# Nanobody mutations against a HicB-like antitoxin domain

A tryptophan on a beta strand marks this site, which also holds two loop prolines and several acidic side chains. The target is a HicB-like antitoxin domain-containing protein from Bacillota. All structures and binding effects described here were computed, and none was measured.

Target sequence: MQKLFYPAIFHKAEEGGFWITFPDIPECMTQGDDMQQSYEMAVEALGLALASREEEKQEIPAPSEPCKFKVSDDEFCVVIEFDMLAYKKRTNSKAVKKTLSIPEWLNEEASALGINFSQVLQEALMQKVGIK

Starting nanobody: QVQLQESGGGLVQAGGSLRLSCAASGRIDIIINSGWYRQAPGKERELVATIGITDTTYYADSVRGRFTIARDNAKNTVYLQMNSLNPEDTAVYYCNALARLRDGSYISEYWGQGTQVTVSS

Predicted complex (target, then binder):
């Protein structure tokens, strides 16, 4: 199960912006001051709630179908993607320095092209270990 | 205005049970989420249990299997049944709700004043 898509309900808040709830994940609640921040907060809150459940060995609920939720005029449903592996890579990716040697000609050619050595190395390593 | 009033707290011996109630008063259209939080002296307030609009529940690890959250929508009341209590459950318990008033179109968060639960050895 690589990616899950959870419905979130955006509720207009009295103070402006939105409160965000997830019908499948009742502990997952957040708010934002406008649409952009509210979306960003919803994505973060979903990741934290699901990662916490996994860490505590709790069930990860199956997502509900978004069209089955009745919303008022001041509410709307937003489907939010979650990928546990991507979340773990992003939140548990402490950088480690490695001293490496490459041929001088290769260093000069790659530098001239503006290649990000760390990024290329990480991508190649991820592929070799079987991670996208 | 919505007011949340907790009741059912008190002193109980370890291994005992208590049932907390949180009654919401006011011209409430709908309660989206309800929950119980607790705060022991010197600690941050922590989530104990929540129940969402579809009756989906969540419990903190420390209370799972011992506590049960339930609600009665006709009375706008949420309950926390607390079984097998131990001294580490000693705290002030707060009711929380995310709700909309009948005359409003906006959602607001409401908190109760808290009820003390003390579990003796």

Numbering runs sequentially along each chain, without an antibody scheme. In the starting model, the binder's CDR1 loop met target His11, Thr21, Pro26 and Met29, and CDR2 lay across target Pro23, Pro26 and Glu27. CDR3 followed target Lys12 to Glu14 and covered the tryptophan, Trp19. Each candidate was made by mutating the baseline, the best binder so far.

## 1. Positions 54 and 58

Threonine 54 to valine with tyrosine 58 to phenylalanine made predicted affinity fall sharply. Binder Thr54 had hydrogen-bonded to the backbone of target Pro23, while Tyr58 had rested against target Glu27, Arg53 and Gln58. Each mutation removed a hydroxyl, but no reliable complex emerged to show whether either loss was responsible.

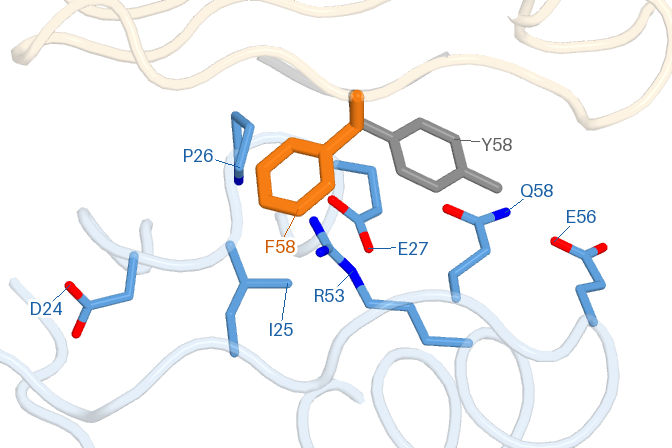
Tyrosine 58 to phenylalanine, overlaid on the baseline pose near target Glu27, Arg53 and Gln58, with the old side chain gray, the new one orange and target residues blue. Dashes in these pictures mark polar contacts in a single prediction; some don't hold up in repeat predictions, and the text doesn't count them.

## 2. Positions 98 and 105

With leucine 98 to tyrosine and serine 105 to arginine, predicted affinity fell steeply. Binder Tyr98 kept the contact with target Trp19 and added Met29. Arg105 replaced the serine's hydrogen bond to target Asp74 with a salt bridge, but approached the positive target Lys12. Repulsion there, or the bulkier ring at 98, may have outweighed the new contacts.

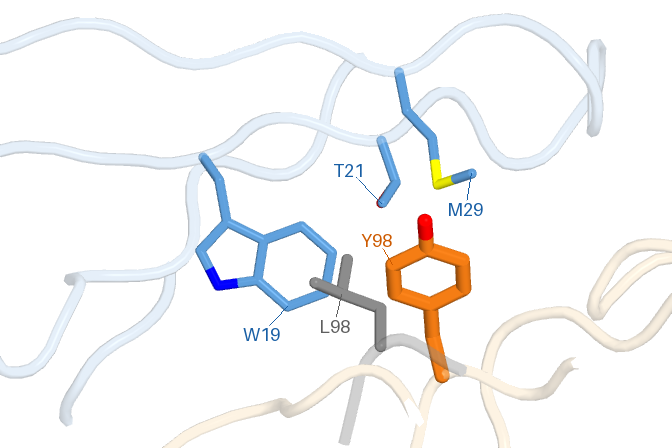
Leucine 98 to tyrosine beside target Trp19, Thr21 and Met29.

## 3. Position 54

Threonine 54 to isoleucine, alone, raised predicted affinity. The binder gave up a hydrogen bond to the backbone of target Pro23, but now packed against that proline as well as target Phe69. Binder Leu47 also gained contact with target Glu27. A larger nonpolar side chain probably suited the two rings better than a hydroxyl did. This candidate became the baseline.

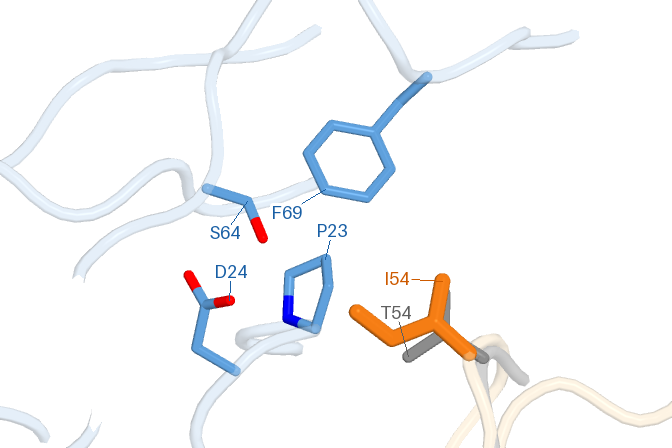
Threonine 54 to isoleucine beside target Pro23 and Phe69.

## 4. Positions 54 and 100

Isoleucine 54 to alanine and arginine 100 to tyrosine brought a large fall in predicted affinity. The binder could not be placed with confidence. Alanine presumably lacked the reach to cover target Pro23 and Phe69, and tyrosine could not reproduce the salt bridge to target Glu75, but their separate effects were unknown.

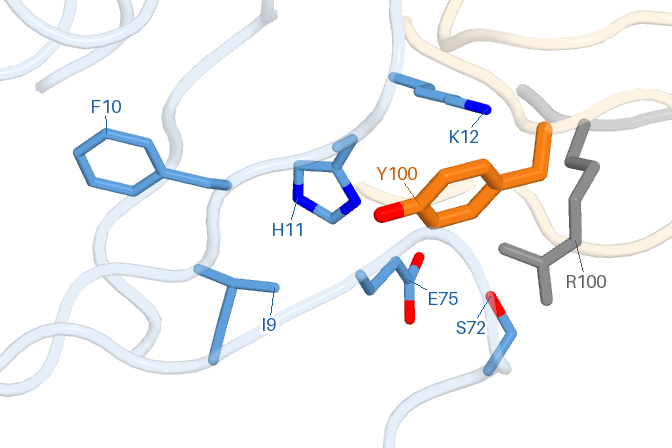
Arginine 100 to tyrosine, overlaid on the baseline pose near target His11, Ser72 and Glu75.

## 5. Positions 32 and 52

This candidate combined isoleucine 32 to lysine with glycine 52 to isoleucine, and predicted affinity fell far below the baseline. Binder Ile32 had packed against target His11 and Thr21, while Gly52 had only grazed target Pro26. A partly buried charge or a crowded CDR2 could have been costly, though there was no dependable pose to check.

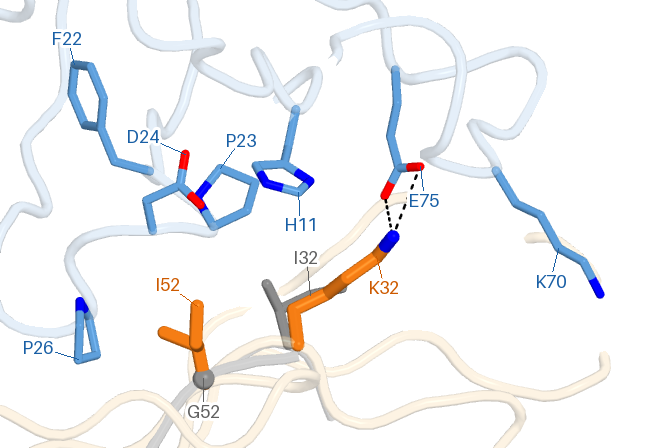
Isoleucine 32 to lysine and glycine 52 to isoleucine, with target His11, Pro23 and Pro26.

## 6. Positions 53, 56 and 107

After isoleucine 53 to glutamate, threonine 56 to serine and isoleucine 107 to alanine, predicted affinity rose. Binder Glu53 hydrogen-bonded to target Thr21, where isoleucine had merely brushed target Pro23. Ser56 kept the bond to the target Pro23 backbone and the contact with Pro26, but left Asp74's loop untouched and no longer met target Asp24. Ala107 lost packing against target His11 and Trp19, yet retained the backbone hydrogen bonds to target Lys12 and Glu14, which need no large side chain.

Elsewhere, binder Asp61 bonded to target Gln58 while nearing the like-charged Glu56, and binder Ile32, Leu47 and Tyr59 lost contacts. The new bond to Thr21 may have helped, although no mutation was isolated. All three were carried forward.

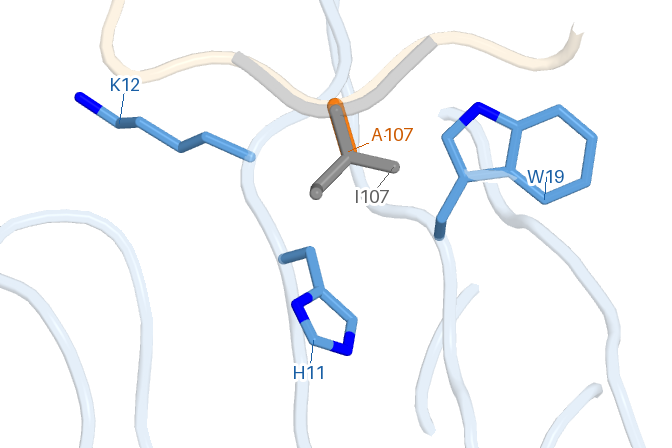
Isoleucine 107 to alanine beside target His11, Lys12 and Trp19.

## 7. Positions 104 and 105

Glycine 104 to threonine and serine 105 to glycine together raised predicted affinity. Binder position 104, previously without a steady partner, now packed against target Glu14 and hydrogen-bonded to it, while Gly105 surrendered the bond to target Asp74. Binder Tyr58, Leu101 and Tyr106 gained packing with target Gln58, Glu14 and Asp74, respectively, and binder Asp61 and Ser108 lost hydrogen bonds. Moving the flexible glycine along by one residue may have let CDR3 settle around Glu14. Both mutations entered the baseline.

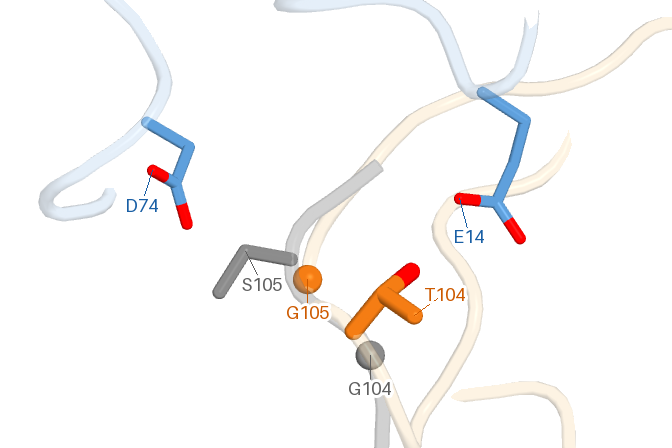
Glycine 104 to threonine and serine 105 to glycine, with target Glu14 and Asp74.

## 8. Position 56

Serine 56 to arginine left predicted affinity about level. Binder Arg56 stayed against target Pro26 and formed a salt bridge with target Asp24, but lost the hydrogen bond to the Pro23 backbone. The exchange appeared to be even, and serine was retained.

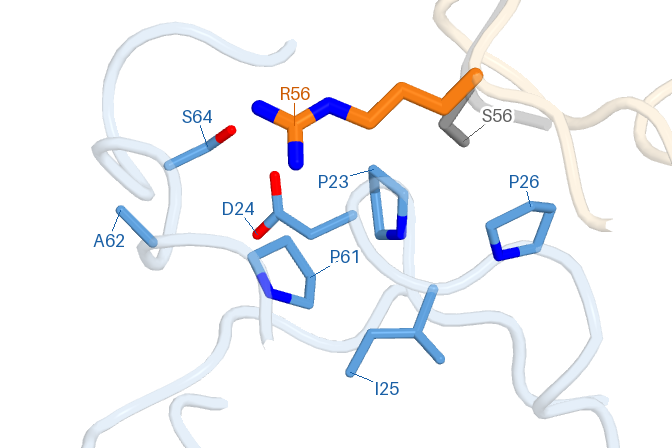
Serine 56 to arginine beside target Pro23, Asp24 and Pro26.

## 9. Positions 56, 100 and 105

Serine 56 to phenylalanine, arginine 100 to asparagine and glycine 105 to valine sent predicted affinity down sharply. The mutations removed the side chains that had bonded to target Pro23 and Glu75, and put a branched residue where glycine had skimmed target Asp74. Without a trustworthy model of the complex, the cause remained unresolved.

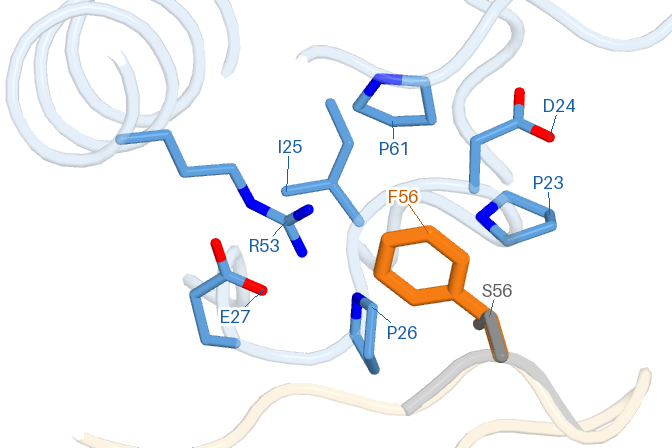
Serine 56 to phenylalanine, overlaid on the baseline pose near target Pro23, Asp24 and Pro26.

## 10. Positions 33 and 100

Asparagine 33 to glutamate was paired with arginine 100 to glutamine, and predicted affinity fell heavily. No convincing pose was found. Binder Asn33 had hydrogen-bonded to the backbone of target Pro26 and touched Met29. Glutamate normally cannot donate such a bond, and with the arginine facing target Glu75 also gone, the more negative binder may have suited this acidic site poorly.

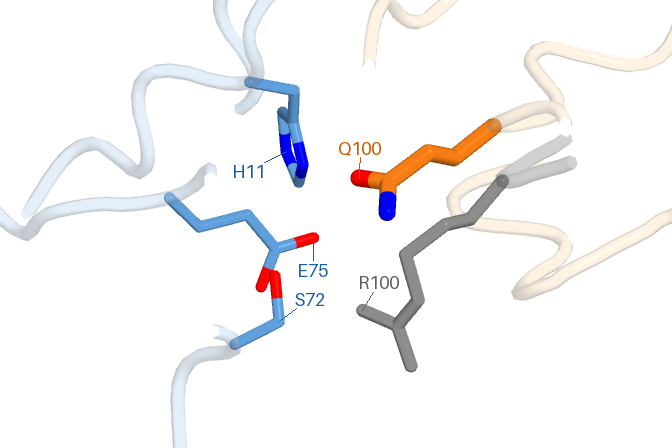
Arginine 100 to glutamine, overlaid on the baseline pose near target His11, Ser72 and Glu75.

## 11. Positions 32, 104 and 105

With isoleucine 32 to leucine, threonine 104 to serine and glycine 105 to tyrosine, predicted affinity fell. Binder Leu32 still met target His11, but Ser104 no longer held target Glu14, and Tyr105 hardly reached target Asp74. Binder Leu101, Tyr106 and Ser108 lost packing with these two acids, although Ser108 regained its bond to Glu14. The pattern suggested a looser CDR3 fit.

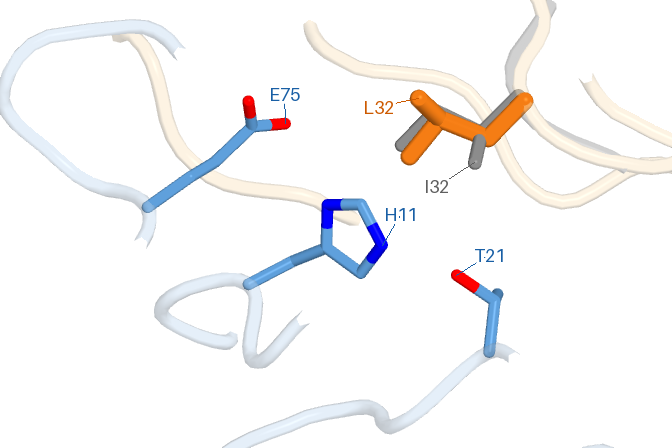
Isoleucine 32 to leucine beside target His11, Thr21 and Glu75.

## 12. Positions 106 and 108

Tyrosine 106 to arginine and serine 108 to alanine made little difference to predicted affinity. Binder Arg106 still lay along target Lys12, Ala13 and Glu14, but lost Asp74 and brought its charge near the lysine. Ala108 made only glancing contacts where serine had packed against Glu14, while binder Ala107 reached target Trp19, perhaps in compensation. The baseline was kept.

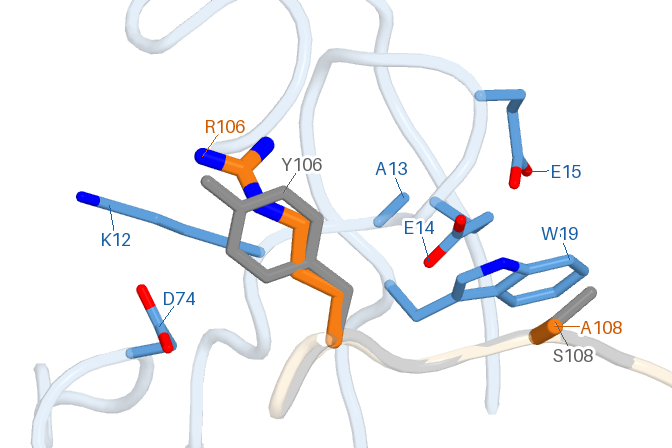
Tyrosine 106 to arginine and serine 108 to alanine, with target Lys12, Glu14, Trp19 and Asp74.

## 13. Positions 56, 58 and 106

Under serine 56 to glycine, tyrosine 58 to phenylalanine and tyrosine 106 to histidine, predicted affinity held steady. Binder Gly56 lost the hydrogen bond to target Pro23, and Phe58 lost one that the baseline tyrosine made to target Glu56. Both new rings preserved their predecessors' packing, which seemed to matter more than those bonds. None of the mutations was adopted.

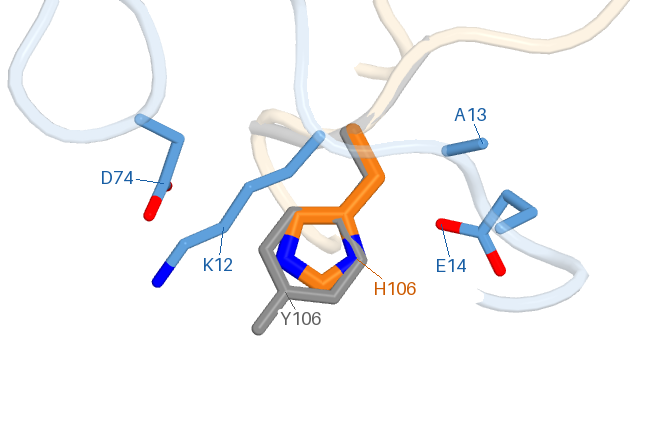
Tyrosine 106 to histidine beside target Lys12, Ala13, Glu14 and Asp74.

## 14. Positions 100, 104 and 109

Arginine 100 to asparagine, threonine 104 to asparagine and glutamate 109 to valine left predicted affinity essentially unchanged. The salt bridge to target Glu75 and the threonine's bond to target Glu14 disappeared, while binder Val109 still covered target Trp19. A new salt bridge from binder Arg27 to target Glu14 and a bond from binder Asp61 to target Gln58 may have offset the losses. The baseline stood.

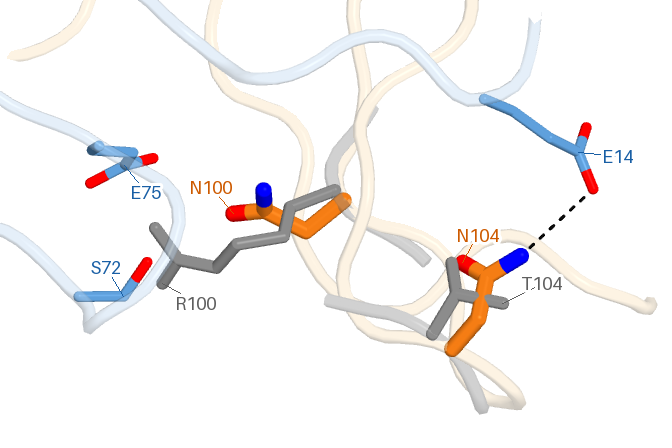
Arginine 100 to asparagine and threonine 104 to asparagine, with target Glu14, Ser72 and Glu75.

## 15. Positions 33, 53 and 105

Asparagine 33 to phenylalanine, glutamate 53 to histidine and glycine 105 to histidine produced a steep fall in predicted affinity. Binder Phe33 packed against target Thr21, Pro26 and Met29 but lost the bond to the Pro26 backbone, and His53 lost the bond to Thr21. Binder His105 gained a bond to target Asp74, while binder Tyr58 and Leu101 shed contacts. The added bulk apparently could not replace the earlier polar fit.

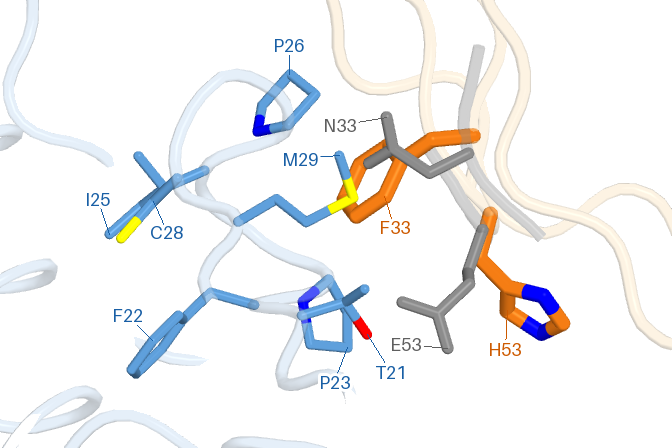
Asparagine 33 to phenylalanine and glutamate 53 to histidine, with target Thr21, Pro26 and Met29.

## 16. Positions 51, 100 and 108

For isoleucine 51 to tryptophan, arginine 100 to leucine and serine 108 to asparagine, predicted affinity fell greatly. Binder Ile51 had scarcely met target Pro26, while Arg100 and Ser108 had engaged target Glu75 and Glu14. Tryptophan might have distorted the base of CDR2, but the pose was too uncertain to assign a cause.

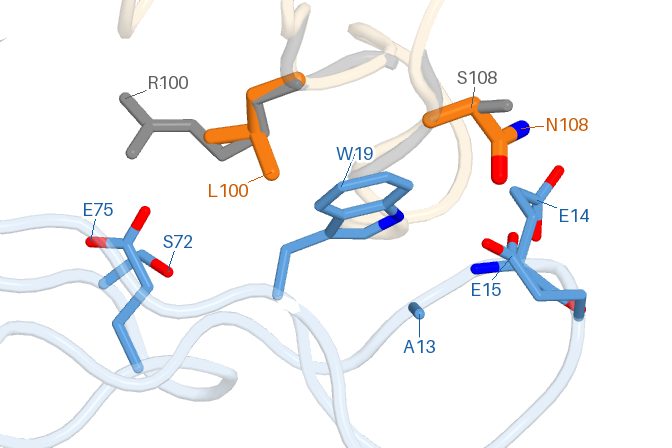
Arginine 100 to leucine and serine 108 to asparagine, overlaid on the baseline pose near target Glu14, Trp19 and Glu75.

## 17. Position 106

Tyrosine 106 to arginine, by itself, left predicted affinity roughly flat. As in candidate 12, the arginine lost target Asp74 but packed along target Lys12, Ala13 and Glu14. Its long chain probably stood in for the ring despite the nearby positive charge. Tyrosine was retained.

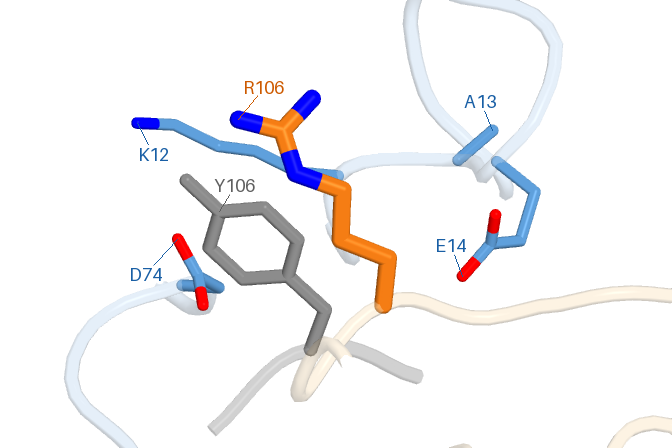
Tyrosine 106 to arginine beside target Lys12, Ala13, Glu14 and Asp74.

## The resulting design

Candidate 7 was the best overall, with a confidently modelled interface and predicted affinity far above the start. It carried Glu53, Ile54, Ser56, Thr104, Gly105 and Ala107.

Final nanobody: QVQLQESGGGLVQAGGSLRLSCAASGRIDIIINSGWYRQAPGKERELVATIGEIDSTYYADSVRGRFTIARDNAKNTVYLQMNSLNPEDTAVYYCNALARLRDTGYASEYWGQGTQVTVSS

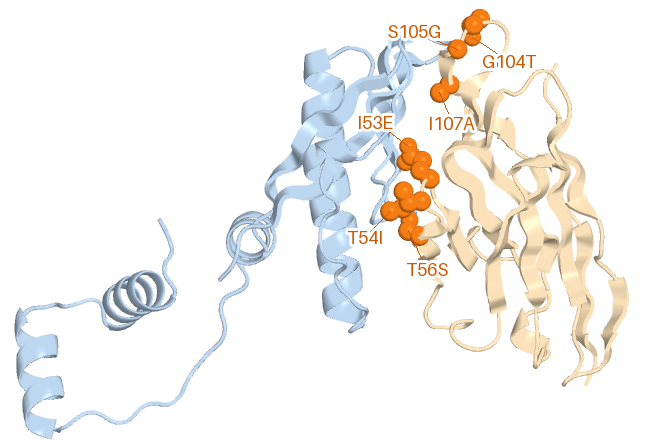
The final complex, with the target pale blue, the binder pale orange and side chains that differ from the start as orange spheres.

## What the predictions favored

The clearest preference was for isoleucine at binder position 54, against target Pro23 and Phe69, the only gain traced to a single mutation. The predictions also favored designs with hydrogen-bonding side chains at binder Asn33, Glu53 and Thr104, facing the target's Pro26 backbone, Thr21 and Glu14, along with glycine at 105. That evidence came from grouped mutations.

Packing and backbone pairing carried much of the remaining interface. The favored binder placed Ile32 on target His11, Leu98 on target Trp19 and Met29, and an aromatic ring at 58 against target Glu27, Arg53 and Gln58. Alanine sufficed at binder 107 to pair with the target backbone, and position 106 accepted tyrosine, histidine or arginine. Position 56 was also permissive. Binder Arg100 looked worth keeping opposite target Glu75, although one candidate lost it without a net penalty.

The predictions argued against combinations that shrank binder position 54, put charge at 32 or 33, or added bulk at 33, 51, 52, 98 or 105, even when the larger side chains made new contacts.